Interviewer: The target is a trimeric LpxA-like protein, possibly just one domain of it: MTCEEYLSNMKPGYIVDGGSEEHLVMHELSQRALKITMELNNKYHTKEEIIQLMSELTGQKIDESFGMFPPFYTDCGRNIHIGKNVFINAGCKFQDQGGIYIEDGVLIGHNAVLATINHMEDPEKRAGMIFQPIHIEKKCGLEQM

The starting minibinder is: GEIRARKIPYEDEDGTKYLQVTLTSEDGPVVVQPHQLPADIDEEDAEDYLDDEDIQRIARRYF

Predicted structure:
């Protein structure tokens, strides 16, 4: 299974069984994301460099209006969708496999955790994972201070 | 400390309805994986889809 095939399968309510082919691709994507976020978080970057790194991380063209204060963490990167005039403050952690959609003008404060994955509650299926998308609008109240 | 829950119903482009939960503590907000709602749920009933016991169960995963 390729990374592109995996990403195309990520629909609301998608289930990944433990030990599946998808689990291997998830690991590959997480290692890719780690390499990029380590660069993002390891030293000072200009706004333009942050936008470039976030564009690489997400695989999308991030708007010039985007701002972020590192550190930033993600489990995948490839399923983060960022609108215009978005700011993300330091310490945020996006578990984005299920899809994270940030609308225009959203301000996210420090240390926000966005979690699109749960493990199955059935004890016989605890190695399995279920994915649901998170949508962040201005009304979600994630600004701090 | 105290954990506050905010429940936000929303609908995606395909018409699928969700209840999104934010749990806020002194450590910051955690947006939990949203719950898919029944397609025929009335708007006024959406927030009640998860009760206080459901919220407490969800919160134990993060705190």
């Amino acid at each position: 299974m390729t990374c592109e095939e995996y990403l195309s399968n990520m629909k609301p309510g998608y289930i990944v069984d433990g030990g599946s082919e998808e689990h291997l691709v998830m690991h590959e994507l997480s290692q890719r994301a780690l390499k990029i976020t380590m660069e993002l978080n390891n030293k000072y970057h200009t706004k333009e460099e942050i936008i470039q790194l976030m564009s690489e991380l997400t695989g999308q063209k991030i708007d010039e209006s985007f701002g972020m204060f590192p550190p930033f963490y993600t489990d995948c990167g490839r399923n983060i969708h960022i609108g215009k005039n978005v700011f993300i403050n330091a310490g945020c952690k996006f578990q984005d496999q299920g899809g994270i959609y940030i609308e225009d003008g959203v301000l996210i404060g420090h240390n926000a955790v966005l979690a699109t994955i749960n493990h199955m509650e059935d004890p016989e299926k605890r190695a399995g994972m279920i994915f649901q998308p998170i949508h962040i609008e201005k009304k979600c109240g994630l600004e701090q201070m | 400390g105290e954990i506050r829950a905010r429940k936000i119903p929303y609908e995606d482009e395909d018409g699928t309805k969700y209840l999104q939960v934010t749990l806020t503590s002194e450590d910051g907000p955690v947006v939990v994986q949203p719950h898919q709602l029944p397609a025929d749920i009335d708007e006024e009933d959406a927030e009640d889809y998860l009760d206080d016991e459901d919220i407490q169960r969800i919160a134990r995963r993060y705190f």

Designer: Every structure and every effect on binding described here is computed, not measured.

Interviewer: The first step gives the binder asparagine in place of Tyr10, valine in place of Pro34 and lysine in place of Arg61. What do the originals touch?

Designer: On the target, Tyr10 contacts Pro133 and His135, Pro34 rests against Gln132, Pro133 and Ile134, and Arg61 bonds with Asn118 and Glu121. The variant ranks lower, with no reliable binding arrangement. Three sets of contacts are disturbed together, so no single swap can be blamed.

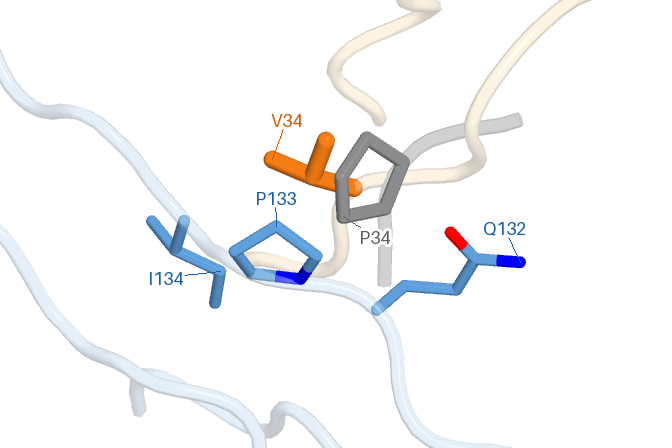
Valine in place of Pro34 near Gln132, Pro133 and Ile134, with the old side chain gray, the new orange and target residues blue. Each close-up shows one of several predicted models, with close polar atoms joined by dashes; only those that persist from model to model count as bonds in the text.

Interviewer: What about serine in place of Asp12?

Designer: The binder's Asp12 only grazes the target's Pro12. Predicted affinity is essentially unchanged. Serine makes no lasting contact, suggesting this position contributes little.

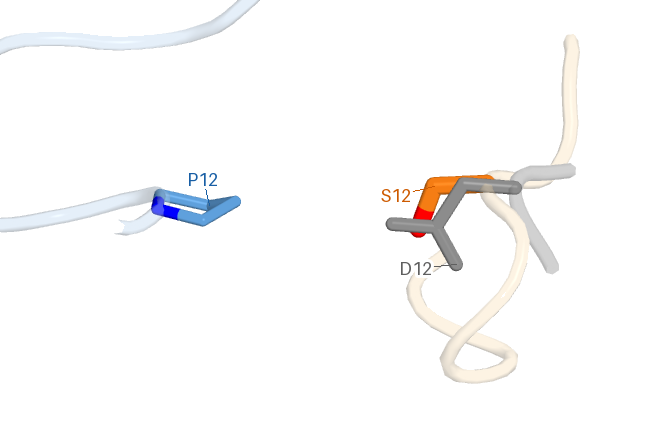
Serine in place of Asp12, near the target's Pro12.

Interviewer: And arginine in place of Gln20, with lysines in place of Pro34 and Arg61?

Designer: Gln20 hydrogen-bonds to the backbone of the target's His135, and the other two have the contacts I described. This comes out behind in the prediction, without a dependable placement. Long, charged side chains may fit poorly at 20 and 34, but neither is isolated.

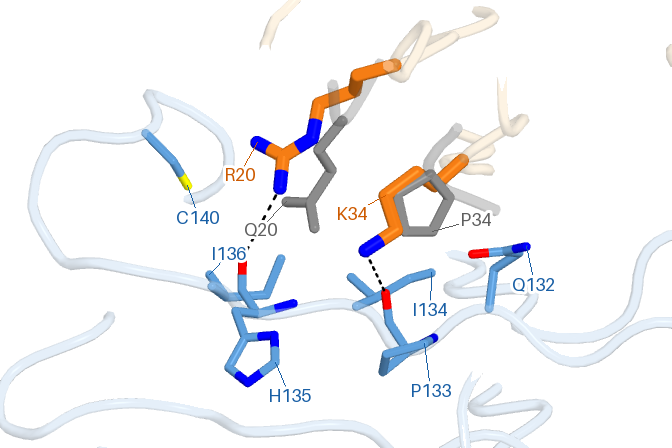
Lysine in place of Pro34 and arginine in place of Gln20, near target residues Gln132 through Ile136 and Cys140.

Interviewer: Suppose tyrosines go in place of Arg6 and Asp27, and leucine in place of Val31.

Designer: Arg6 bonds to the target backbone at Lys139 and Cys140, while Asp27 brushes Asn111. Val31 pairs its backbone with the target's Val113 and Ala115 and nestles among Leu114, Ile134, Ile136 and Leu142. The trio ranks far lower, and no convincing complex emerges. Leucine favors strands less than valine and might disturb that pairing, though either tyrosine could be responsible.

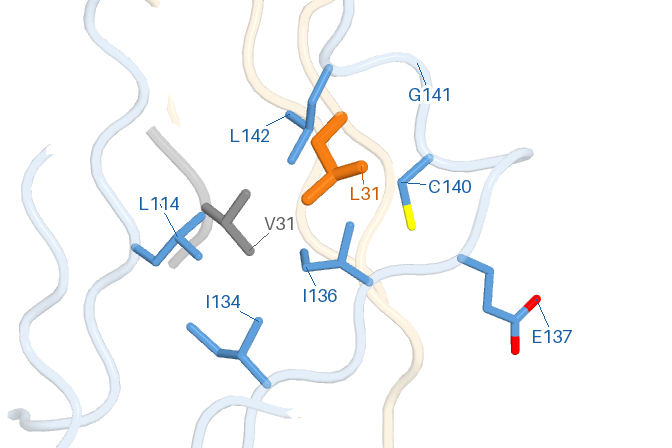
Leucine in place of Val31, laid onto the earlier pose, near target residues including Leu114, Ile134, Ile136 and Leu142.

Interviewer: How does asparagine in place of Gln20 fare?

Designer: Glutamine supplies that bond to the target's His135 backbone. The ranking hardly moves. The shorter amide keeps the bond while the binder shifts, and contacts gained elsewhere apparently offset those lost.

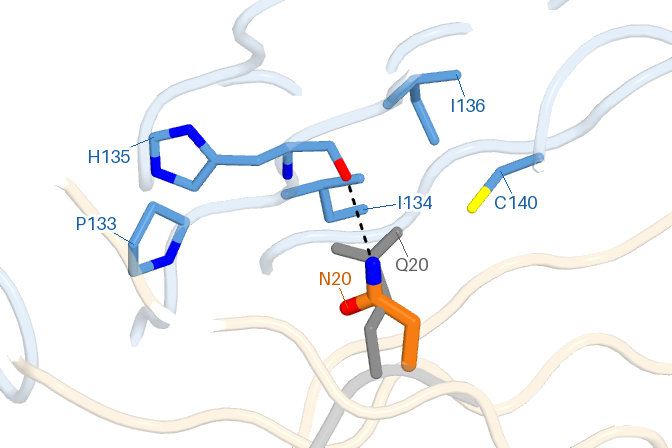
Asparagine in place of Gln20, near the target's Pro133 through Ile136 and Cys140.

Interviewer: What does isoleucine in place of Thr22 do?

Designer: Thr22, on the binder's second strand, scarcely reaches the target's Leu142. The swap is predicted to boost binding and enters the working design. Isoleucine presses against both Cys140 and Leu142. It keeps threonine's strand-friendly branching but trades the hydroxyl for hydrocarbon, which probably suits this nonpolar patch.

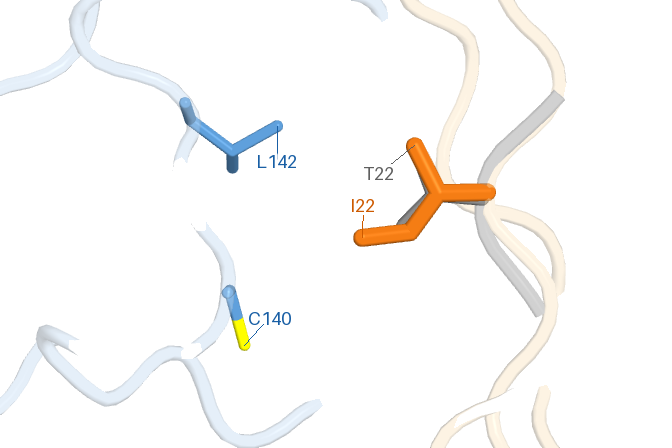
Isoleucine in place of Thr22, near the target's Cys140 and Leu142.

Interviewer: And isoleucine in place of Tyr62?

Designer: Tyr62 extends from the binder's second helix onto the target's Ala115. Predicted affinity decreases. Isoleucine holds no contact, and the binder's Ile22 also loses Cys140. The ring's reach seems necessary to span the gap.

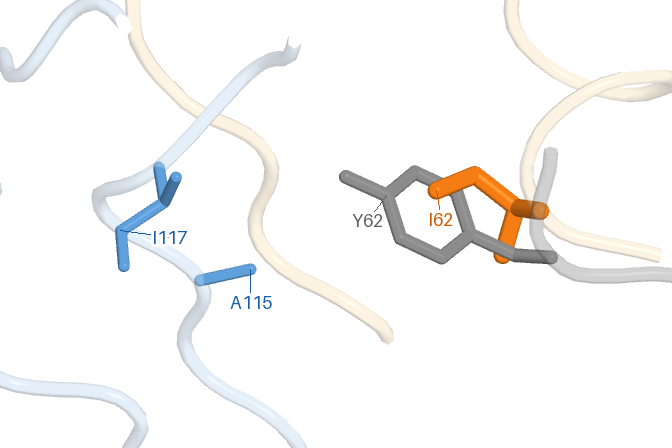
Isoleucine in place of Tyr62, near the target's Ala115 and Ile117.

Interviewer: Take methionine in place of Arg6, aspartate in place of Pro29 and isoleucine in place of Val32.

Designer: Arg6 bonds to the target's backbone, Pro29 lies on its Ala112 and Leu142 and pairs with Val113, and Val32 skims Ala115 and Ile134. This falls far behind in the prediction, with no trustworthy arrangement. Losing arginine's hydrogen bonding or putting charge against nonpolar residues could each hurt, but the effects are inseparable.

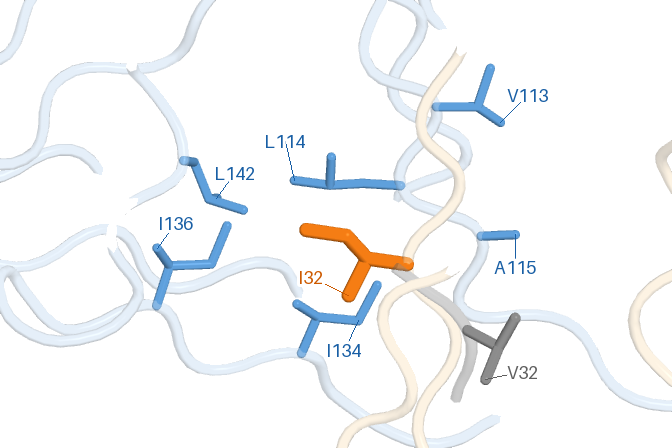
Isoleucine in place of Val32, near the target's Val113 through Ala115, Ile134, Ile136 and Leu142.

Interviewer: What happens with asparagine in place of Gln20 now that Ile22 is present?

Designer: Gln20 still bonds to the target's His135. This time the swap ranks lower. Asparagine retains the bond, but the binder shifts and its Pro29 loses the target's Ala112, Val113 and Leu142, despite some gains elsewhere. The shorter reach may require a repositioning that this background tolerates less well.

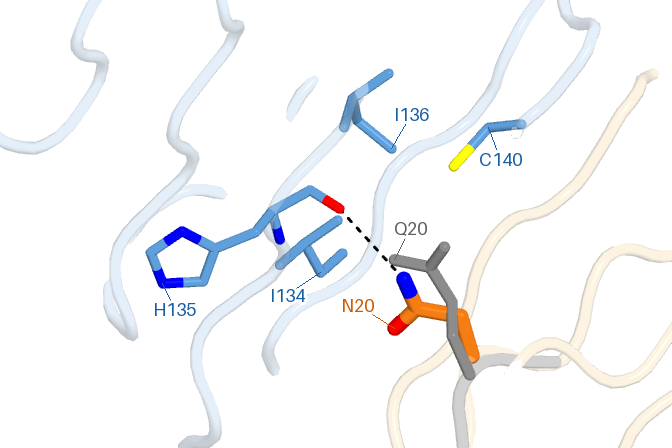
Asparagine in place of Gln20, near the target's Ile134 through Ile136 and Cys140.

Interviewer: Consider phenylalanine in place of Tyr18, serine in place of Pro34 and lysine in place of Gln36.

Designer: Tyr18 lightly touches the target's Pro12 and Gln132, Pro34 sits against Gln132 and Pro133, and Gln36 has no regular partner. The combination comes out ahead in the prediction, and all three join the working design. Phe18 settles on the target's Pro12 and Pro133, Ser34 bonds to the Pro133 backbone, and Lys36 makes only glancing contact.

The binder's Val30 and Val32 now pair with the target's Val113, while Pro29 lets go. Removing proline frees a backbone NH and may let the strand realign, though the credit belongs to the set.

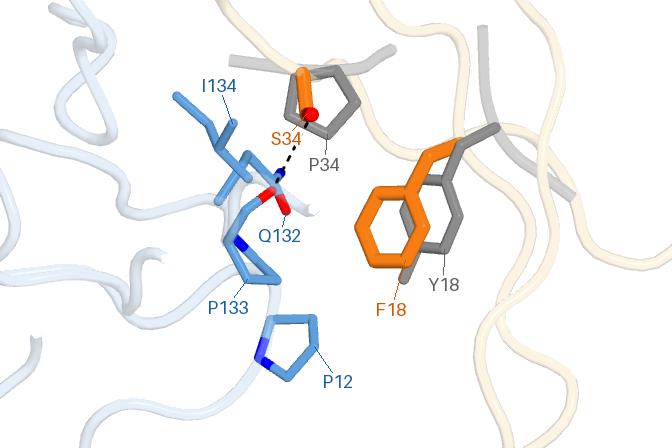
Serine in place of Pro34 and phenylalanine in place of Tyr18, near the target's Pro12 and Gln132 through Ile134.

Interviewer: What about serine in place of Asp48?

Designer: Asp48, in the binder's first helix, has no stable target contact. The prediction stays level. Serine has none either, so the position probably matters little. Asp48 remains.

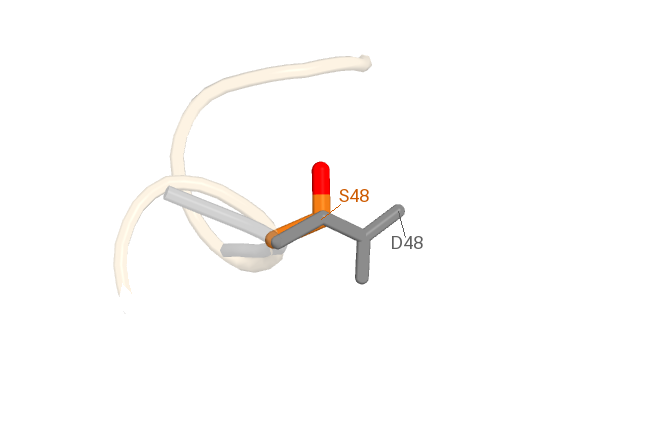
Serine in place of Asp48, with no target residue close enough to draw.

Interviewer: And glutamate in place of Arg61?

Designer: Arg61 now leans on the target's His119 and hydrogen-bonds to it. Reversing the charge leaves predicted affinity about the same. Glutamate only brushes His119, so arginine's bond looks dispensable, though Arg61 stays.

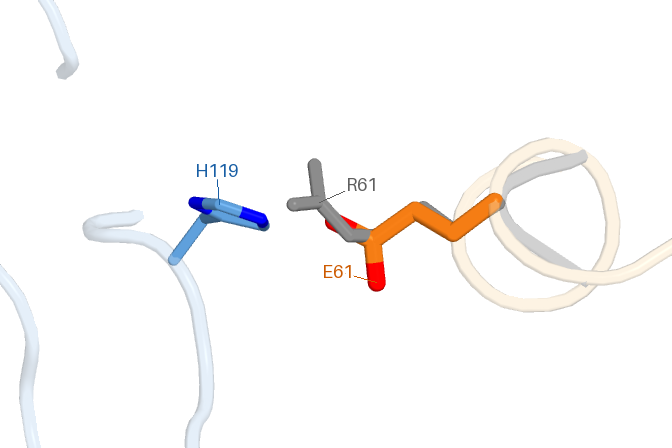
Glutamate in place of Arg61, near the target's His119.

Interviewer: How about tyrosine in place of Arg57?

Designer: Arg57 forms a salt bridge with the target's Glu121. The variant ranks about level and isn't adopted. Tyrosine gives up the bridge and just grazes the target's His119. Surface charge pairs often add little because water competes for them, which may apply here.

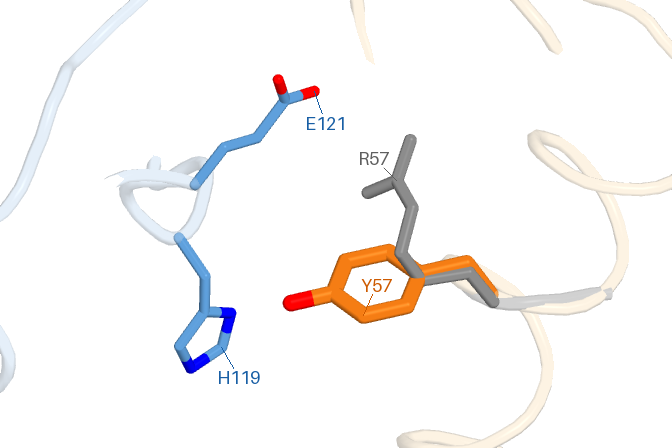
Tyrosine in place of Arg57, near the target's His119 and Glu121.

Interviewer: What follows from proline in place of Lys7, valine in place of His35 and leucine in place of Glu47?

Designer: Lys7 and Glu47 have no consistent target contacts, and His35 scarcely meets the target's Asn118. Predicted affinity increases, so the working design takes all three. Val35 only skims the target's Asn118 and Gln132, the other two still lack partners, and the Arg57 salt bridge disappears. The contacts don't explain the gain.

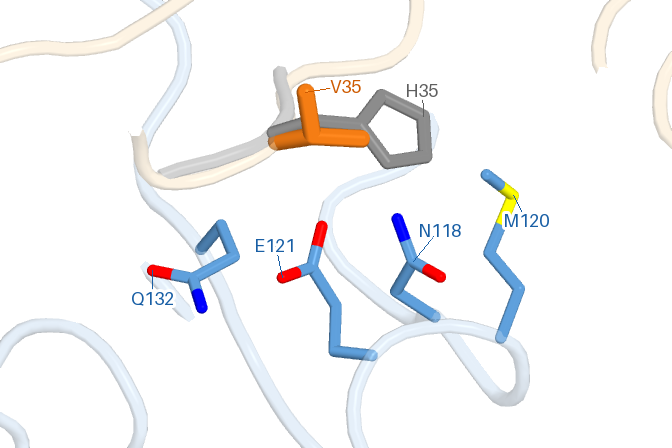
Valine in place of His35, near the target's Asn118, Met120, Glu121 and Gln132.

Interviewer: And tyrosine in place of Gln20?

Designer: Gln20 both bonds to and rests against the target's His135. The swap is predicted to diminish binding sharply. Tyrosine keeps those contacts and adds Ile134, but the binder's Tyr10 loses its bond to His135 and Ile22 loses Cys140. Despite new backbone bonds elsewhere, the bulky ring may unsettle its neighbors.

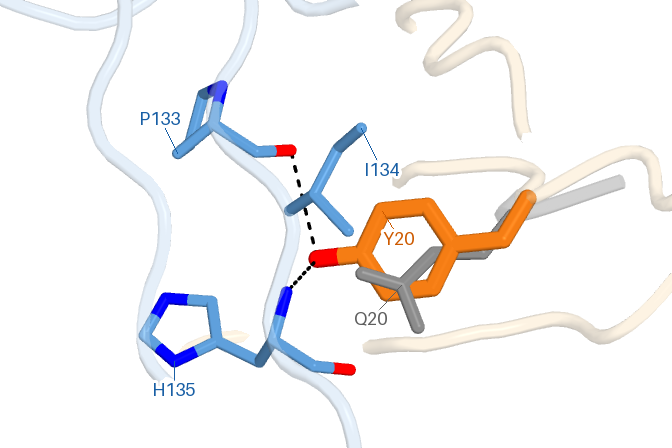
Tyrosine in place of Gln20, near the target's Pro133, Ile134 and His135.

Interviewer: What about methionine in place of Ser34?

Designer: Ser34 hydrogen-bonds to the target's Asn118 and to the Pro133 backbone. Methionine ranks far lower, leaving no credible placement. It lacks the hydroxyl and probably needs too much room. That would fit proline being tolerated, and the lower-ranking combinations containing branched valine or long lysine here.

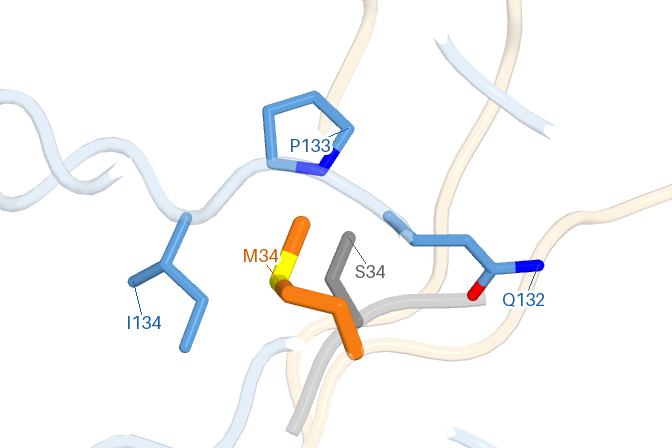
Methionine in place of Ser34, near the target's Gln132, Pro133 and Ile134.

Interviewer: Which design is best overall?

Designer: The one carrying Pro7, Phe18, Ile22, Ser34, Val35, Lys36 and Leu47, which ranks far above the start and has a confidently predicted interface: GEIRARPIPYEDEDGTKFLQVILTSEDGPVVVQSVKLPADIDEEDALDYLDDEDIQRIARRYF

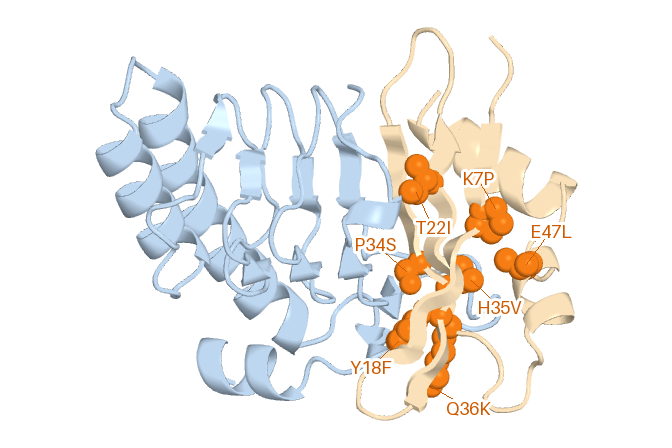
The final complex, with the target pale blue, the binder pale orange and side chains changed from the start as orange spheres.

Interviewer: So what does this target want from a binder?

Designer: The predictions favor a strand that pairs with the target's Val113 and Ala115, here through Val30 and Val32, with Val32 covering the target's Leu114, Ile134 and Leu142. Around it, they favor branched, nonpolar Ile22 against Cys140 and Leu142, Gln20's slender amide at His135, and Tyr62's long ring reaching Val113 and Ala115. Compact Ser34 and aromatic Phe18 appear to suit the target's Pro133, though they were introduced together. The binder's Arg6 and Tyr10 add hydrogen bonds, but neither was changed alone.

Binder positions 12, 48, 57 and 61 tolerate the swaps tried. The predictions argue against bulk at 20 or 34, shortening Gln20 alongside Ile22, and a shorter side chain at 62.